Designing a minibinder for PqqD

The target is coenzyme PQQ synthesis protein D (PqqD) from Eubacteriales.

Target sequence: MREAKYKMFYAAGNYWIMSCDSSDEQYMTPIIINETGAVIWKYLSECNSLNETAQRLSDFYGITIEDAKADVSLFTDSLRKYGIKYI

Starting binder sequence: MSEKEIEEIIDKIAEKLLKAAEENGAGTASPEDYRKLLKQIAEEDPERFQKMVDAYESGKPSEELFSLLQEYLAEEEKKQ

All structures here are computer models, and their effects on binding are predicted rather than measured.

Design 1. What do A29->M, D33->N and L73->I in the starting binder mean for target engagement? Prediction: Probably weaker engagement. Originally, binder A29 and D33 rest against target I32, D33 hydrogen-bonds to target N14, and binder L73 lies on target F9, W16 and M18. The variant cannot be placed reliably, so no single substitution can be blamed. The starting binder remains the working design.

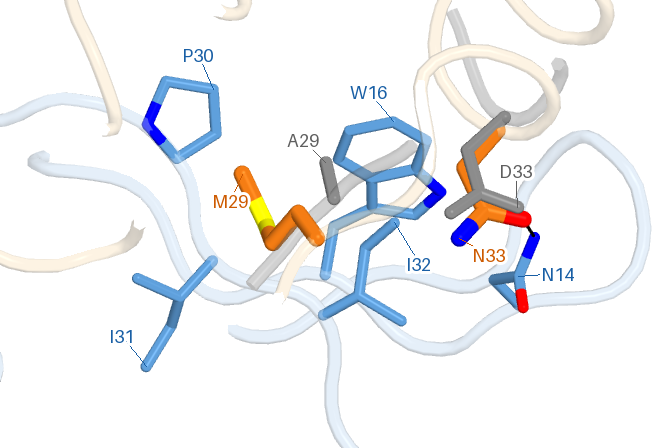
D33->N and A29->M near target N14, W16 and I32, with old side chains gray, new ones orange and target residues blue. In every panel, a dashed line is a polar contact in that particular model; the text counts only contacts that most of the models share.

Design 2. Do Y34->R and E77->R undermine what the working design does well? Prediction: Yes, severely. Binder Y34 had packed against target W16, and binder E77 had formed a salt bridge with target K7. No dependable pose emerges. Losing an aromatic contact and bringing positive charges together are both plausible causes. Neither substitution is kept.

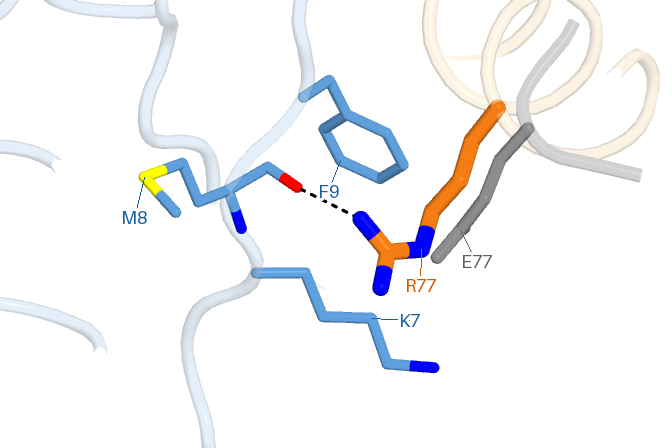
E77->R beside target K7, M8 and F9.

Design 3. Is binding preserved with A20->D, A26->M and L73->F? Prediction: Yes, essentially preserved. Binder position 20 loses a faint contact with target T29, while M26 settles against target M28, T29 and Y82. Binder F73 adds target A11 to the leucine's partners. The broader packing brings no net gain, and the working design stands.

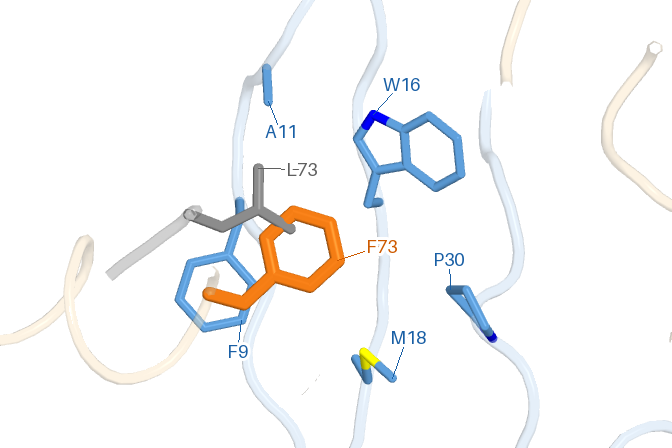
L73->F among target F9, A11, W16 and M18.

Design 4. Predict the consequence of L37->D and L69->E for target engagement. Prediction: Probably much weaker engagement. Binder L37 had covered target A12 and W16, whereas L69 had no consistent partner on the target. The variant's placement is uncertain, but swapping leucines for carboxylates could disrupt both a nonpolar interface and the binder's own packing. Both are discarded.

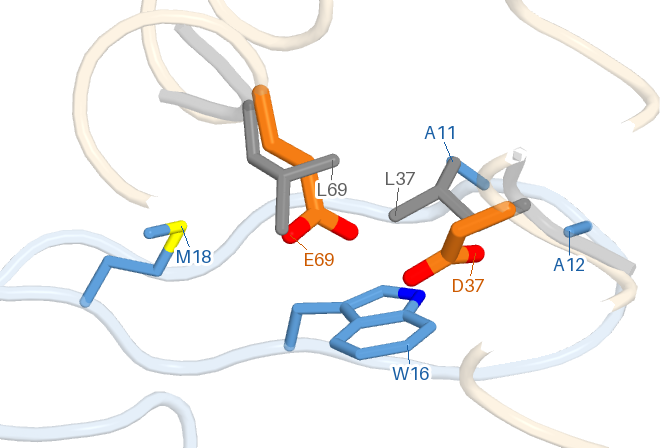
L37->D and L69->E, overlaid on the earlier design's pose, near target A12, W16 and M18.

Design 5. Do G27->D and Q70->R compromise the working design's hold on the target? Prediction: No, they build on it. Where glycine made no lasting contact, binder D27 hydrogen-bonds to target Y82. Binder R70 retains the glutamine's contacts with target M18 and the S19 backbone, and adds packing and a hydrogen bond with target Y27. Binder T28 also gains packing against target I31 and I32, though binder A21 leaves target T29. Both new side chains can pair with a tyrosine hydroxyl, so either may help. This becomes the working design.

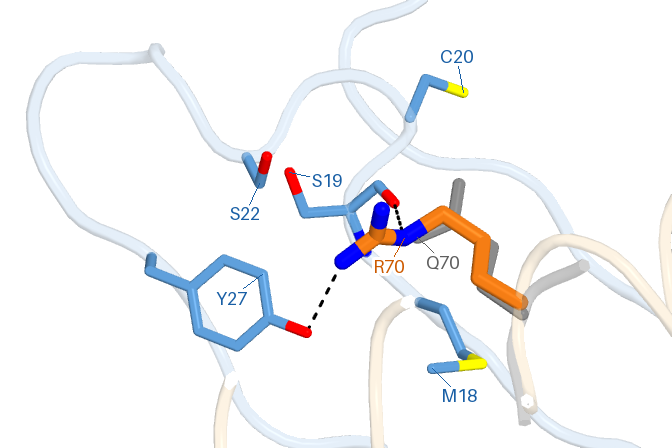
Q70->R beside target M18, S19 and Y27.

Design 6. Does binding survive L69->I and E77->A? Prediction: Yes, largely unchanged. Binder I69 now brushes target M18. Binder A77 still touches target F9 but gives up the salt bridge to target K7, which suggests that this charge pair is dispensable. Neither substitution is carried forward.

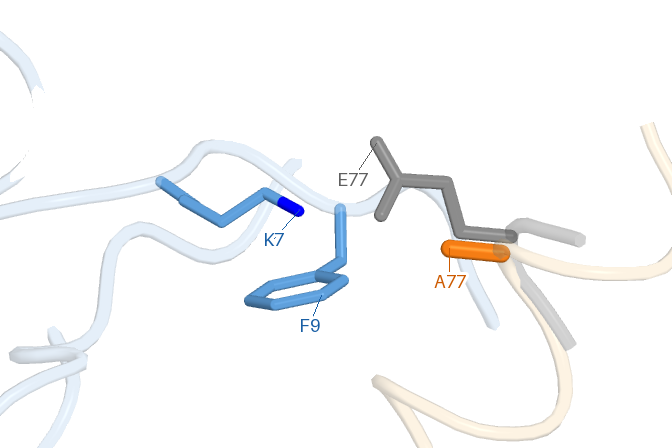
E77->A beside target K7 and F9.

Design 7. How do T28->M and D33->V affect engagement? Prediction: It probably weakens. Binder T28 had packed on target I31, I32 and Y82 and hydrogen-bonded to the I32 backbone; methionine keeps only the Y82 contact. Binder V33 still meets target W16 and I32 but cannot hydrogen-bond to target N14. Either loss of a polar anchor could matter, and both substitutions are dropped.

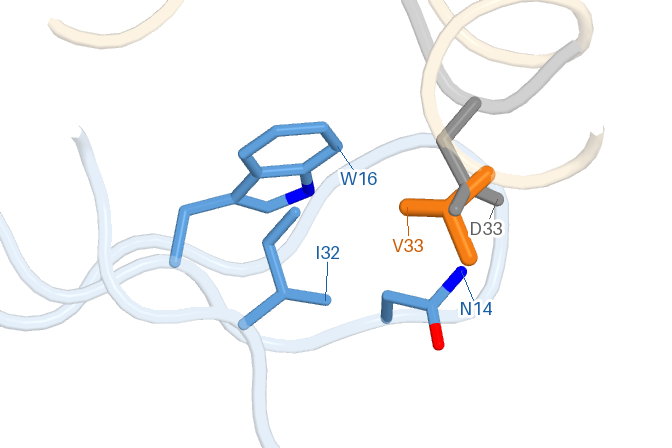
D33->V near target N14, W16 and I32.

Design 8. Do D33->N and Y34->F undercut the working design? Prediction: Yes, they weaken it. Binder N33 keeps the hydrogen bond to target N14 and the contact with target I32, but leaves target W16. Binder F34 packs on target W16 and P30 as tyrosine did. Nearby, binder T28 loses its packing against target I31 and I32, so these modest changes may unsettle the adjoining loop. The working design stands.

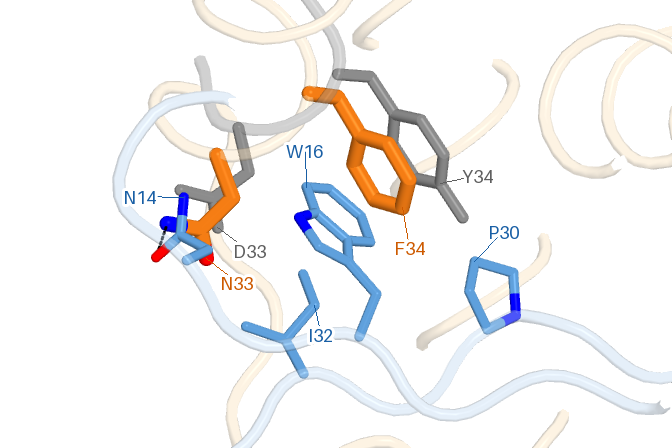
D33->N and Y34->F near target N14, W16, P30 and I32.

Design 9. Is binding retained with Y34->T, L37->Y and E77->Y? Prediction: No, it is greatly reduced. The original side chains covered target W16 and P30 (binder Y34), A12 and W16 (binder L37), and K7 and F9 (binder E77). With no trustworthy pose, the cause is open, though shrinking one neighbor of target W16 while enlarging another may spoil the fit. None is kept.

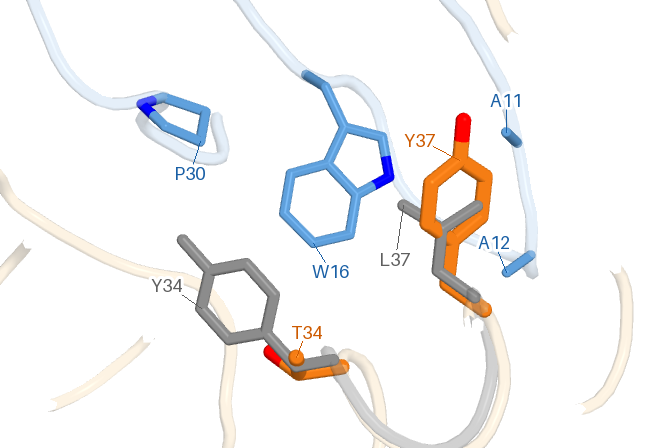
L37->Y and Y34->T, overlaid on the earlier design's pose, near target A12, W16 and P30.

Design 10. Predict how F66->W and L69->Q change engagement. Prediction: Probably far weaker engagement. Binder F66 had rested on target T29 and P30; tryptophan meets M28 and P30 instead. Binder Q69 only grazes target W16 and P30, and binder T28 loses its packing against target I31, I32 and Y82. The larger ring may displace the binder, or position 69 may need to be nonpolar, as designs 4 and 6 would also suggest. Both are discarded.

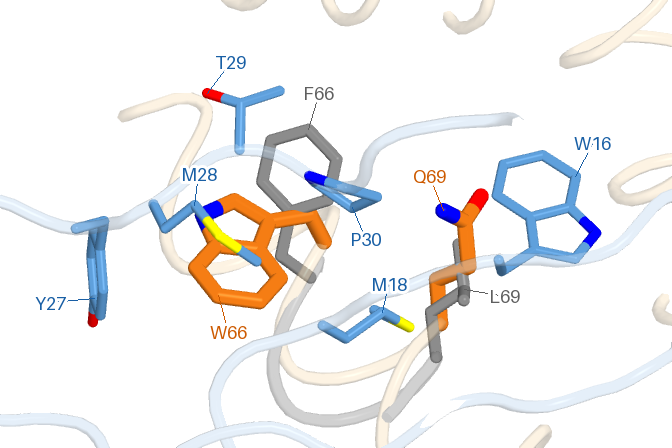
F66->W and L69->Q near target W16, M28, T29 and P30.

Design 11. Do N24->Q and A26->N undermine the working design? Prediction: No, they improve on it. Binder N24 had simply packed against target T29. The longer Q24 also hydrogen-bonds to that residue and to the backbone of target Y27 and T29. Binder N26 replaces alanine's glancing contacts with hydrogen bonds to target T29 and the P30 backbone, plus packing on target I31. Amides both donate and accept hydrogen bonds, which likely suits this loop's exposed backbone. This becomes the working design.

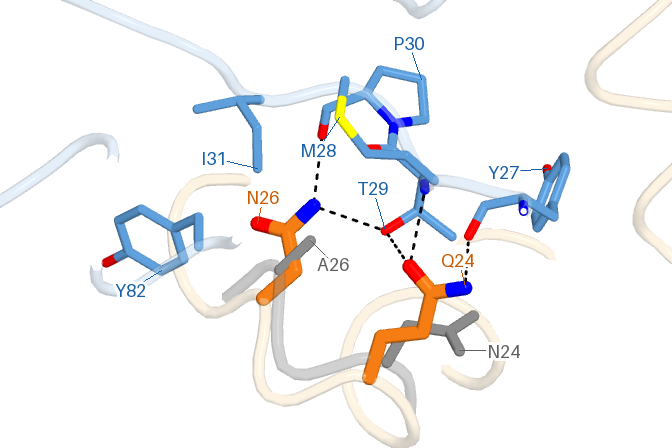
A26->N and N24->Q along target Y27, T29, P30 and I31.

Design 12. Is binding preserved with E63->K and L73->F? Prediction: Yes, at about the same level. Binder K63 keeps the glutamate's contact with target Y27 and adds a salt bridge to target D24. Binder L73 by now packs only on target F9, and phenylalanine extends this to A11, W16 and M18. As in design 3, the extra coverage yields no clear benefit, so neither is adopted.

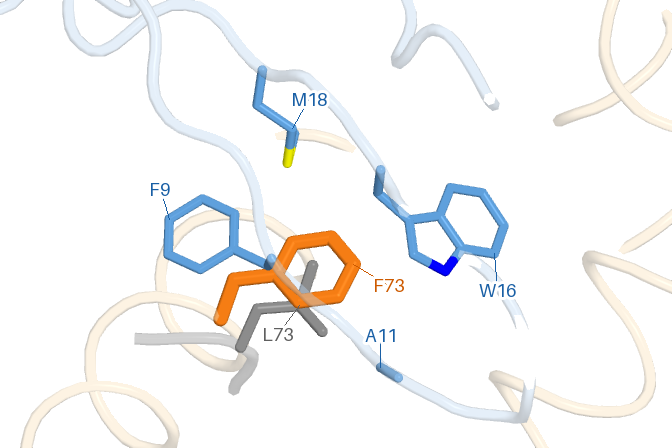
L73->F against target F9, A11, W16 and M18.

Design 13. What follows for engagement from S62->A, S67->E and A74->E? Prediction: Probably stronger engagement. Binder E74 packs against target F9, which alanine only grazed. Binder position 62 still just brushes target Y27, position 67 has no regular partner, and binder R70 loses its hydrogen bond to the target S19 backbone. These contacts hardly explain the gain, though alanine and glutamate may stabilize the helix better than serine. All three enter the working design.

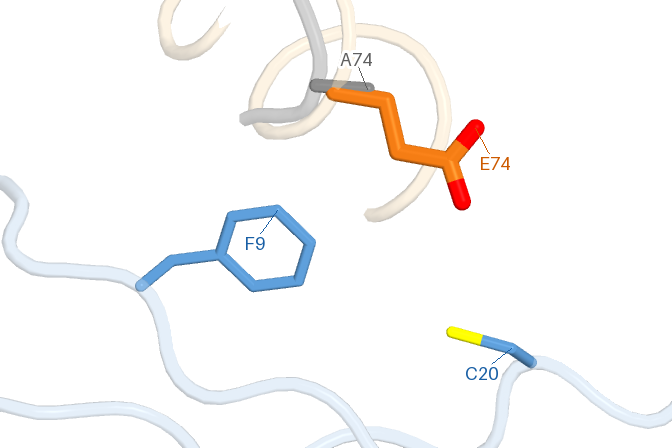
A74->E near target F9 and C20.

Design 14. Do Y34->F and E63->K erode the working design's performance? Prediction: No, the variant keeps pace. Binder F34 packs on target W16 as before. Binder K63 stays on target Y27 while adding a salt bridge to target D24 and a hydrogen bond to the target S22 backbone. The tyrosine hydroxyl seems unnecessary, which points tentatively to D33->N as the problem in design 8. The working design stands.

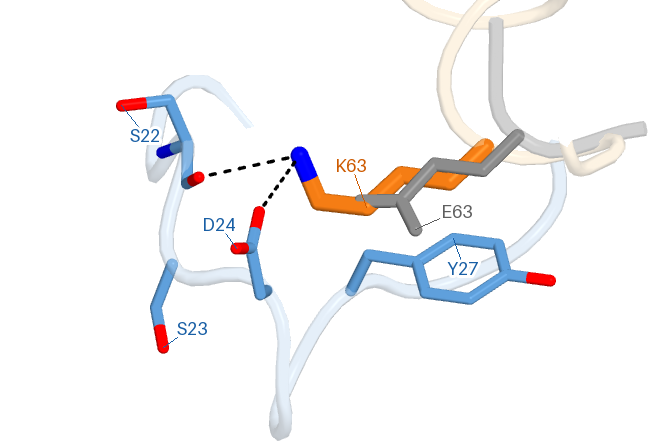
E63->K near target S22, D24 and Y27.

Design 15. Does binding hold up with D33->Q, K36->A and E63->K? Prediction: Yes, essentially intact. Binder Q33 keeps the hydrogen bond to target N14 and trades target I32 for W16, so a negative charge appears optional here. Binder position 36 skims target A12 before and after, and binder K63 again reaches target S22 and D24. None is carried forward.

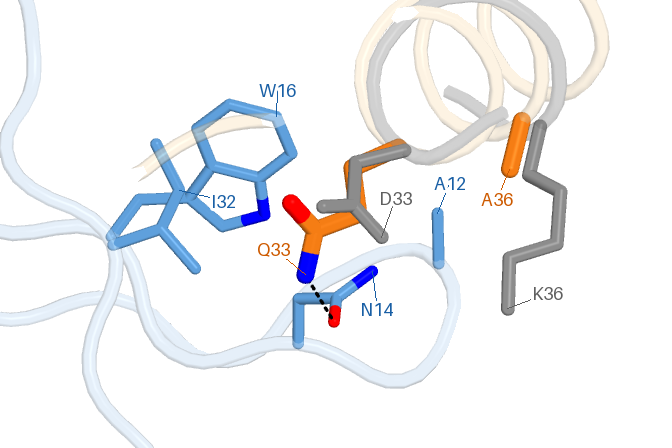
D33->Q and K36->A near target A12, N14, W16 and I32.

Design 16. Predict the effect of E63->K and E77->A on engagement. Prediction: Probably no change. Binder K63 this time packs only on target Y27, as glutamate did, so its salt bridge is inconsistent across models. Binder A77 keeps target F9 and loses target K7, again without apparent cost. The working design stands.

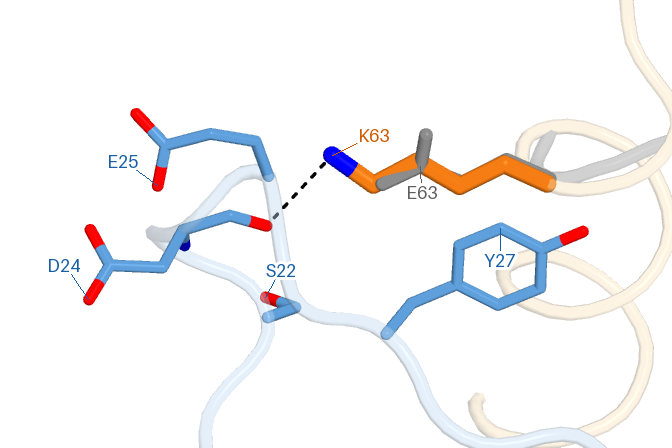
E63->K near target S22, D24, E25 and Y27.

The best overall is design 13, which carries N24->Q, A26->N, G27->D, S62->A, S67->E, Q70->R and A74->E. Its interface is modelled with confidence, and it is predicted to bind far better than the starting binder.

Final binder sequence: MSEKEIEEIIDKIAEKLLKAAEEQGNDTASPEDYRKLLKQIAEEDPERFQKMVDAYESGKPAEELFELLREYLEEEEKKQ

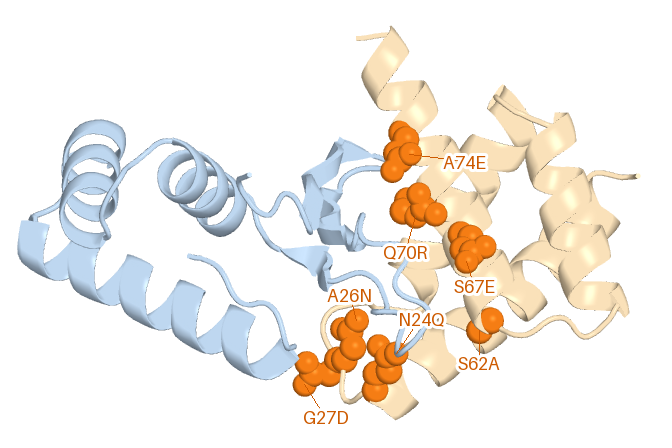
The final complex, with the target pale blue, the binder pale orange and side chains that differ from the start as orange spheres.

For this target, the predictions favor polar side chains along its Y27 to P30 loop and near its Y82: amides at binder positions 24 and 26, and aspartate at 27. They also favor retaining binder T28 against the target I32 backbone, and a hydrogen-bonding side chain at 33 for target N14. Aspartate or glutamine serves there, while designs containing asparagine or valine fare worse.

The predicted nonpolar contacts call for an aromatic ring at binder 34 and leucine at 37 against target W16, phenylalanine at 66 over target T29 and P30, and leucine or phenylalanine at 73 against target F9. Long side chains, binder R70 and E74, cover target M18 and F9. Salt bridges from binder 63 or 77 bring no evident advantage.

The predictions disfavor designs that put arginine or threonine at binder 34, aspartate or tyrosine at 37, arginine or tyrosine at 77, methionine at 28, tryptophan at 66 or a polar residue at 69. Every substitution was tested alongside others, so these preferences for individual positions remain inferences.